# Design review: a minibinder against archaeal Alba

The target is Alba, a DNA/RNA-binding protein from Archaea. The site spans several strands, an adjoining helix and nearby loops, and the binder is a helical design of 79 residues.

Target sequence: MSEERRIIFIGKKPLHAYVRAVVMAMEEGERAIQLVARGATISRAVDVAEVCRRRNGHIAQGLPETVAIEHLECGSEELPTDEGKMRTVSVLKINLTGSGDVPQAEEE

Starting binder: MTKKEFFEEAEKRNLAIAIRYVKAGVDDKEIAGHEMVDAFEELQEETGMDDDEDAIIFDVNMNRIAEELLEKAKEILAQ

Structure prediction before any mutation:
């Protein structure tokens, strides 16, 4: 369990939705998270990671005391299109690890 | 649209994605699963059924869901 990272895919929802996803996963005990983003959502993934690391804003205060960005990996993936062709997309994967105590969310 | 109808449509679209991926030889649950999460979010925008908690739960379970759908797609294409 601790050897595998919970994957959260970064899509088109507002930034705070993905920050909340990280918070919920870590509150459930998943301290090792991997954010995965493609193309235009890559900058959003960096934003999510930095909000978590800095504990910036109300939602991020639900994170463990420390969230570290431990590894970044970039690459490309080939995706099949509806027209039977392959399309190459840029991918960024960001490993986050939470340590320390989690605030008691139930009491809020 | 009811929430039941929403999830039925989401599953239908995700299975179609799985079939496209298997046909193309991209049998990779993480690659396909990412598109399935994008499709789920797109359906939320289309319908206005945009409960963020539903999207989060779907996202964090996507590797398992995608694996199951890719296997189902292989069975469909093998008949």
């Amino acid at each position: 369990m601790s050897e595998e990272r919970r994957i959260i895919f970064i899509g088109k929802k507002p930034l705070h939705a993905y920050v909340r996803a990280v918070v919920m996963a870590m509150e459930e005990g998943e301290r090792a998270i991997q954010l995965v983003a493609r193309g235009a959502t890559i900058s959003r993934a960096v934003d999510v990671a930095e909000v978590c690391r800095r504990r910036n804003g109300h939602i991020a205060q639900g994170l463990p005391e420390t969230v570290a960005i431990e590894h970044l990996e970039c690459g490309s993936e080939e995706l099949p299109t509806d027209e039977g062709k392959m399309r190459t997309v840029s991918v960024l994967k960001i490993n986050l690890t939470g340590s320390g105590d989690v605030p008691q969310a139930e009491e809020e | 649209m009811t929430k039941k109808e929403f999830f039925e449509e989401a599953e239908k679209r995700n299975l179609a994605i799985a079939i496209r991926y298997v046909k193309a030889g991209v049998d990779d649950k993480e690659i396909a699963g990412h598109e399935m999460v994008d499709a789920f979010e797109e359906l939320q925008e289309e319908t206005g059924m945009d409960d963020d908690e539903d999207a989060i739960i779907f996202d964090v379970n996507m590797n398992r869901i995608a694996e199951e759908l890719l296997e189902k797609a292989k069975e469909i294409l093998a008949q």

On the target, I7, F9 and P80 offer nonpolar surface amid charged residues such as K13, R38 and D82. Nothing was measured in a lab: both the structures and the call on each effect are computed predictions. Each trial mutates the best design so far, called the template, and its mutations carry forward only where stated.

## 1. G33Y/N63F

The predicted effect of G33Y/N63F on binding, judged against the starting template, is a large reduction. Binder G33 in helix 2 grazes target F9, while N63 in helix 3 grazes target I7 and F9. Aromatic rings at both positions may crowd this patch, but the variant cannot be placed reliably, so no contacts confirm that.

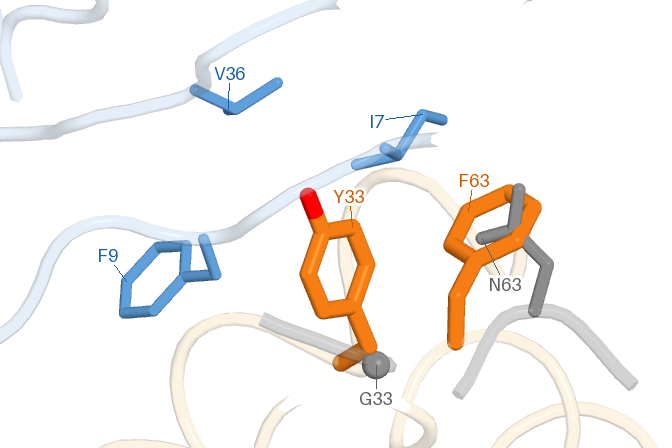
G33Y/N63F, with old side chains in gray, new ones in orange, and target I7, F9 and V36 in blue. These views use one predicted model apiece and draw its polar contacts as dashes; the text goes by what most predictions agree on, which may be fewer bonds.

## 2. E35A/D52V

The E35A/D52V variant is predicted to engage the target far less strongly than the template does. Binder E35 in helix 2 only brushes target R38 and P80, and D52 in helix 3 has no consistent partner. Removing acids may weaken attraction to the site's basic residues, though there is no dependable model of this complex to inspect.

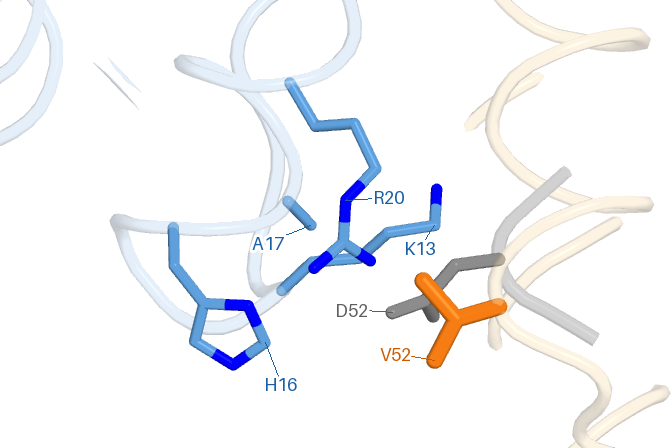
D52V with target K13, H16, A17 and R20.

## 3. H34Y

For H34Y, the computed call on binding is unfavorable. Binder H34 in helix 2 nestles against target F9, V36, A37 and R38, and hydrogen-bonds to R38. Tyrosine loses target V36 and bonds to target T41 instead. Despite contacts gained elsewhere, the smaller imidazole seems to fit this niche better.

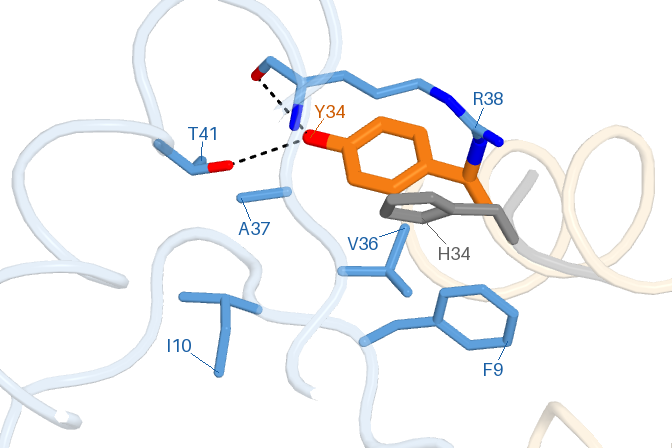
H34Y with target F9, V36, A37, R38 and T41.

## 4. Y21W

The binder with Y21W is a weaker predicted hit than the template. Binder Y21 in helix 1 rests on target P80, and tryptophan also reaches target L79. However, binder A24 leaves that proline, and binder R20 loses its bonds to the target's P80 backbone and D82. The larger ring probably displaces its neighbors.

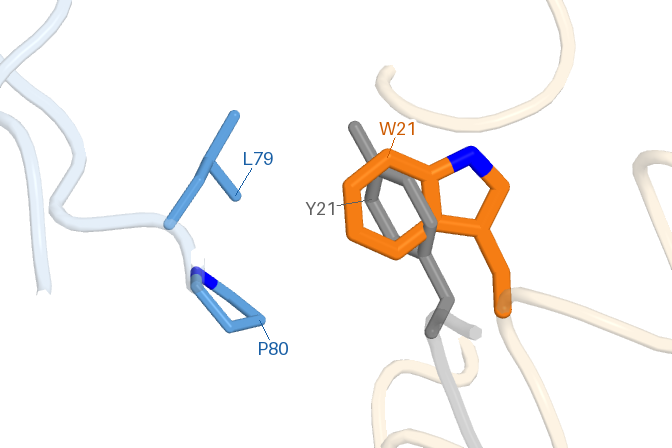
Y21W with target L79 and P80.

## 5. E35D/N63V

Carrying E35D/N63V, the binder is expected to bind far better than the template. Both positions previously made only glancing contact. The shorter D35 now forms a salt bridge with target R38, while V63 lays a compact nonpolar side chain against target I7 and F9. Binder V60 also reaches target I8. Either mutation could drive the gain, and both enter the template.

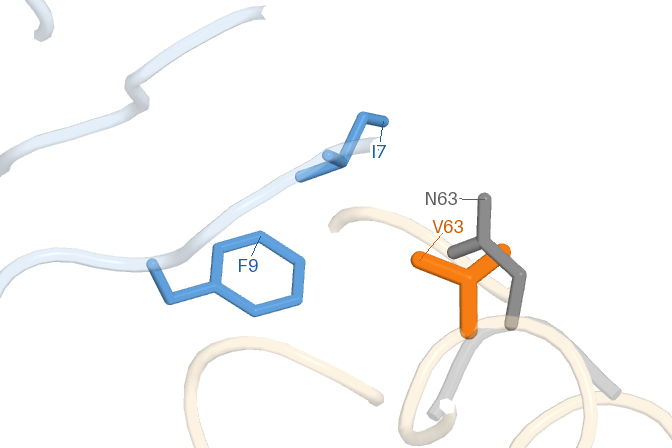
N63V with target I7 and F9.

## 6. D38Q/V60E

When introduced into the template, D38Q/V60E impairs predicted binding. Binder position 38 in helix 2 skims target R38 before and after. In helix 3, E60 trades valine's contact with target I8 for a salt bridge to target R6, but sits near target E28. Charge repulsion and lost nonpolar contact may outweigh the new bridge. Binder D51 also loses target K13.

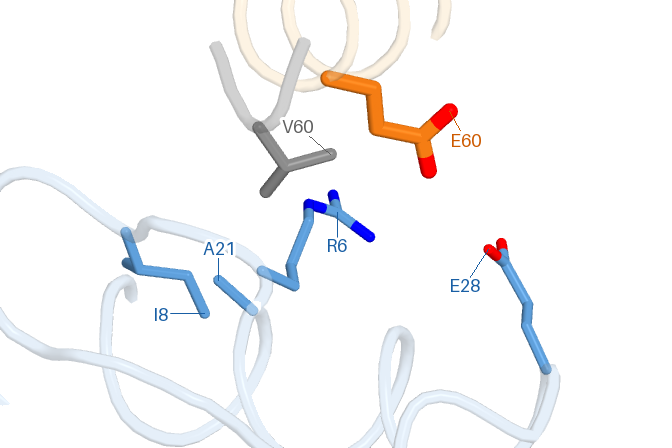
V60E with target R6, I8, A21 and E28.

## 7. D35W

The modelled effect of D35W on binding is a large reduction. Tryptophan meets target L79 but gives up the salt bridge to target R38. Binder I31 and R20 also lose their hydrogen bonds to target R38 and P80, respectively. Both lost charge and added bulk probably contribute.

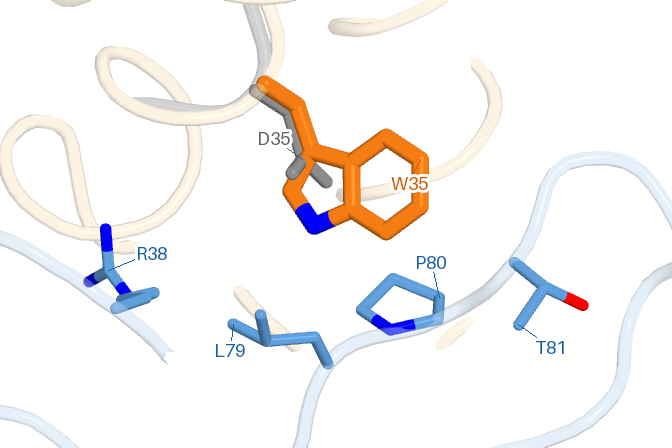
D35W with target R38, L79, P80 and T81.

## 8. R20L/D51N

The R20L/D51N variant is predicted to engage the target far less strongly than the template does. Binder R20 in helix 1 bonds to the target's P80 backbone and pairs with target D82, and leucine can do neither. In a binder loop, neutral N51 drops the salt bridge from D51 to target K13. Either loss could explain the outcome, which new bridges elsewhere do not offset.

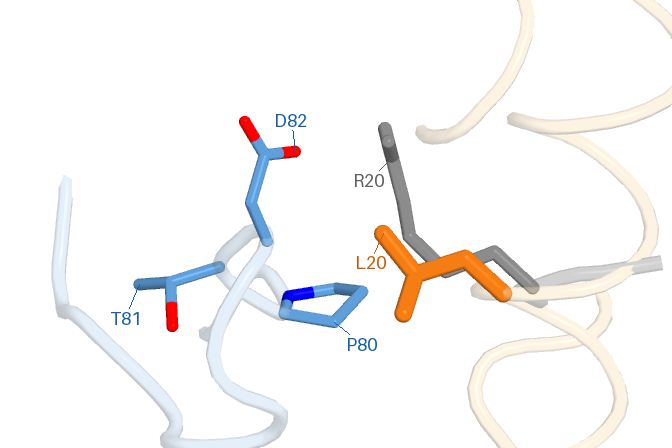
R20L with target P80, T81 and D82.

## 9. D59N

For D59N, the computed call on binding is favorable. Binder D59 in helix 3 has no lasting contact, whereas asparagine lies against target F9 and hydrogen-bonds to its backbone. A neutral amide, able to donate a hydrogen bond, plausibly suits this strand better than a carboxylate. Target K13 also switches from binder D51 to D52 and A55. D59N joins the template.

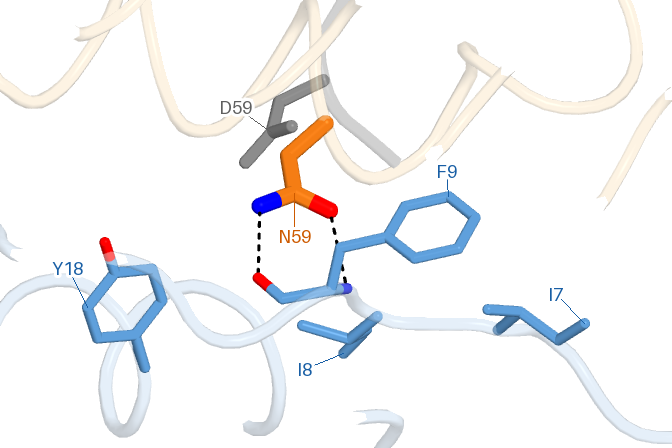
D59N with target I7, I8, F9 and Y18.

## 10. V37G/A55D

The binder with V37G/A55D is a weaker predicted hit than the template. In helix 2, glycine removes valine's contact with target F9. In helix 3, D55 turns alanine's contact with target K13 into a salt bridge, but binder D52 loses its own bridge to that lysine. The variant appears to give up nonpolar contact while merely exchanging charge partners.

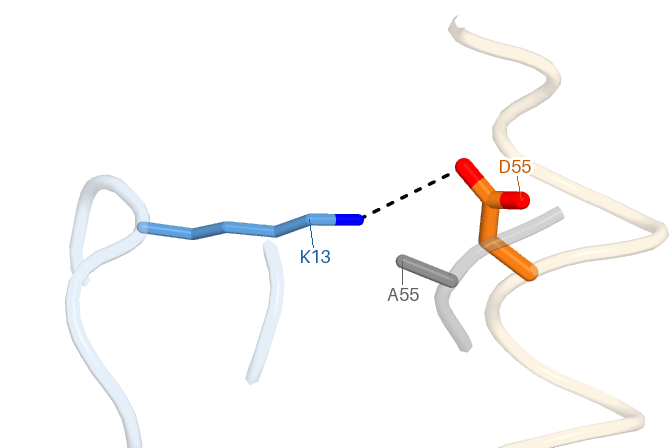
A55D with target K13.

## 11. V60L

Carrying V60L, the binder is expected to bind about as well as the template. Both side chains touch target I8, and the binder's backbone hydrogen bond to target R6 persists. Contact with target M24 is lost, apparently at little cost. The template keeps valine.

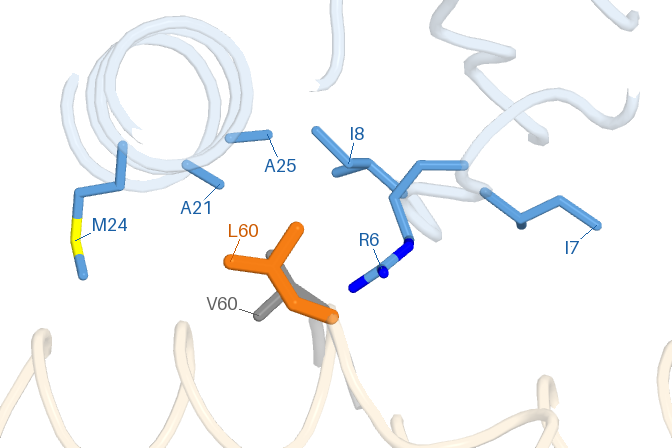
V60L with target R6, I8 and M24.

## 12. V60L/M62A

When introduced together, V60L/M62A improves predicted binding. Binder L60 again meets target R6 and I8. Further along helix 3, M62 only skims target F9, whereas alanine sits against it. Since V60L alone is neutral, the gain points to M62A, at least alongside L60; a small side chain may let the helix settle closer. Both mutations enter the template.

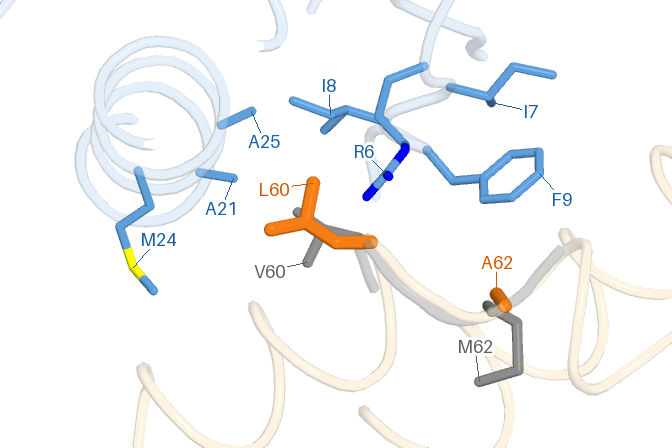
V60L/M62A with target R6, I8, F9 and M24.

## 13. I31K/D52E

The predicted effect of I31K/D52E on binding is neutral. In helix 2, K31 keeps isoleucine's backbone bond to target R38 and contact with target E77, adding target L79 and a bond to the target's E78 backbone. The longer E52 leaves target K13 for target A17 and a salt bridge with target R20. These added contacts bring no clear benefit.

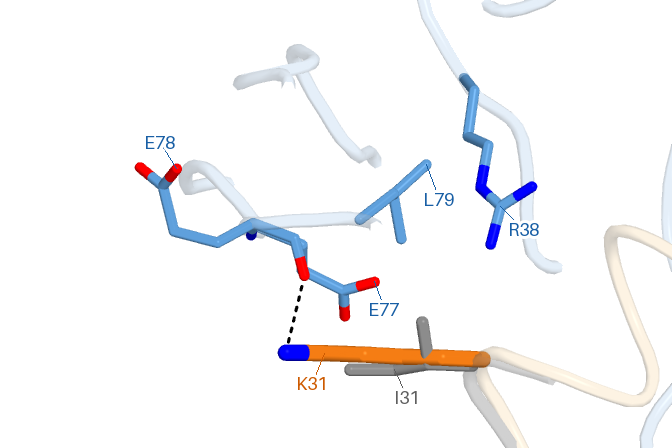
I31K with target R38, E77, E78 and L79.

## 14. A24V/I31E

The A24V/I31E variant is predicted to engage the target about as strongly as the template does. In helix 1, V24 touches target P80 as alanine did, though binder V26 loses that contact. Binder E31 places an acid near target E77 but retains the backbone bond to target R38. That bond needs no particular side chain, which may explain the tolerance.

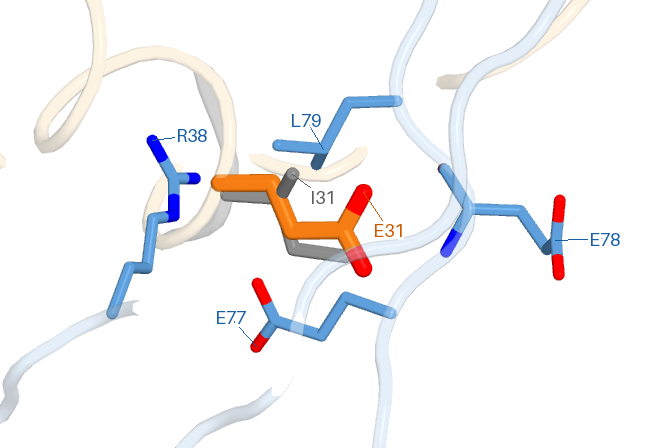
I31E with target R38, E77, E78 and L79.

## 15. D50Q/N59Y

For D50Q/N59Y, the computed call on binding is strongly unfavorable. Binder loop position 50 stays at the fringe of target K13. Y59 leans on target Y18 and abandons asparagine's contact and hydrogen bond with target F9. That loss is the likelier cause, although D50Q also removes a charge and is not tested separately.

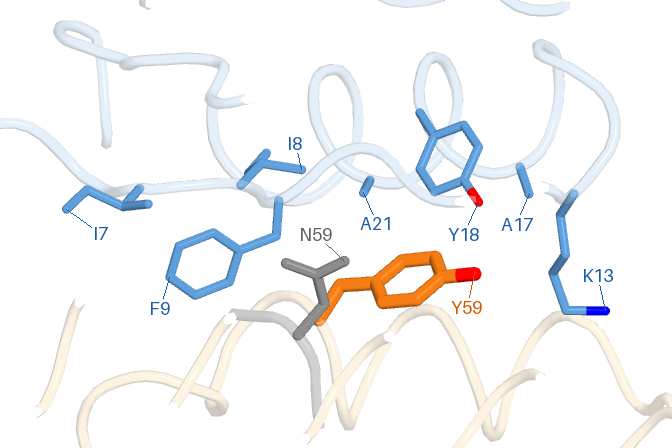
N59Y with target F9, K13 and Y18.

## 16. E53Q/A62L

The binder with E53Q/A62L is a far weaker predicted hit than the template. In helix 3, Q53 forfeits glutamate's salt bridge to target R20 and only brushes target M24. Binder L62 still touches target F9, but may restore bulk like that of the earlier methionine. The two effects cannot be separated.

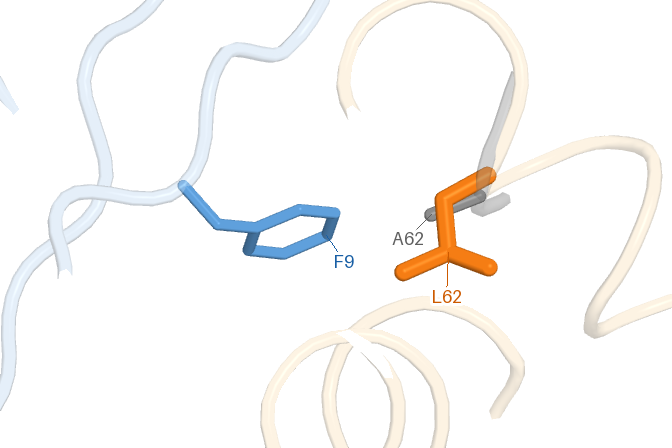
A62L with target F9.

## 17. I31L/D52E

Carrying I31L/D52E, the binder is expected to bind much like the template. L31 preserves isoleucine's contacts and adds target L79. E52 again swaps target K13 for target R20 and A17, here also hydrogen-bonding to target H16. Exchanging one salt bridge for another may be an even trade.

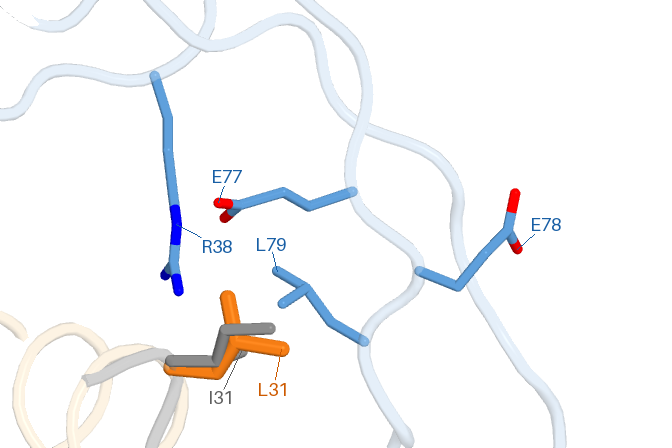
I31L with target R38, E77, E78 and L79.

## The best design and what the target wants

The best design comes from trial 12. It carries E35D/D59N/V60L/M62A/N63V and is predicted to bind far better than the start.

Final binder: MTKKEFFEEAEKRNLAIAIRYVKAGVDDKEIAGHDMVDAFEELQEETGMDDDEDAIIFNLNAVRIAEELLEKAKEILAQ

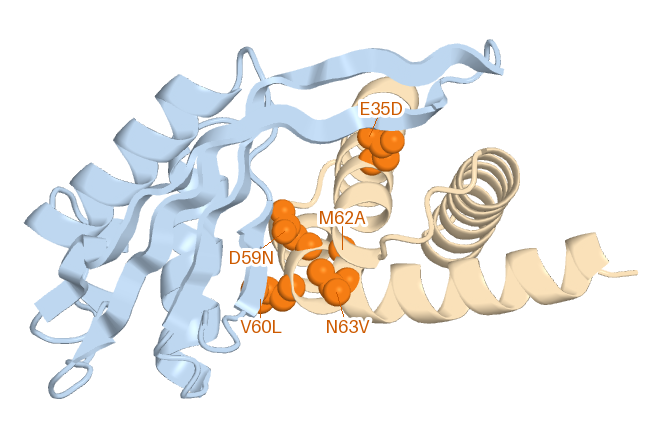
The final complex, with the target in pale blue, the binder in pale orange and side chains that differ from the start as orange spheres.

The predictions favor a close fit around target F9: histidine at binder position 34, compact nonpolar residues at 37, 62 and 63, and asparagine at 59 to bond with the target backbone. Valine or leucine at binder position 60 suits target I8.

Around this core, they favor complementary charges, pairing binder D35 with target R38, binder D52 with target K13, binder E53 with target R20, and binder R20 with target D82. Of these, only D35 is tested by a lone mutation. Binder Y21, A24 and V26 cover target P80. Binder position 31, which bonds through its backbone, accepts varied side chains, and 52 accepts either acid.

The predictions argue against larger rings at binder positions 21 and 34, and against tryptophan at 35. With less certainty, because the mutations come in pairs, they also discourage aromatics at 33, 59 and 63, glycine at 37, an acid at 60, bulk at 62, and removal of the salt-bridging charges.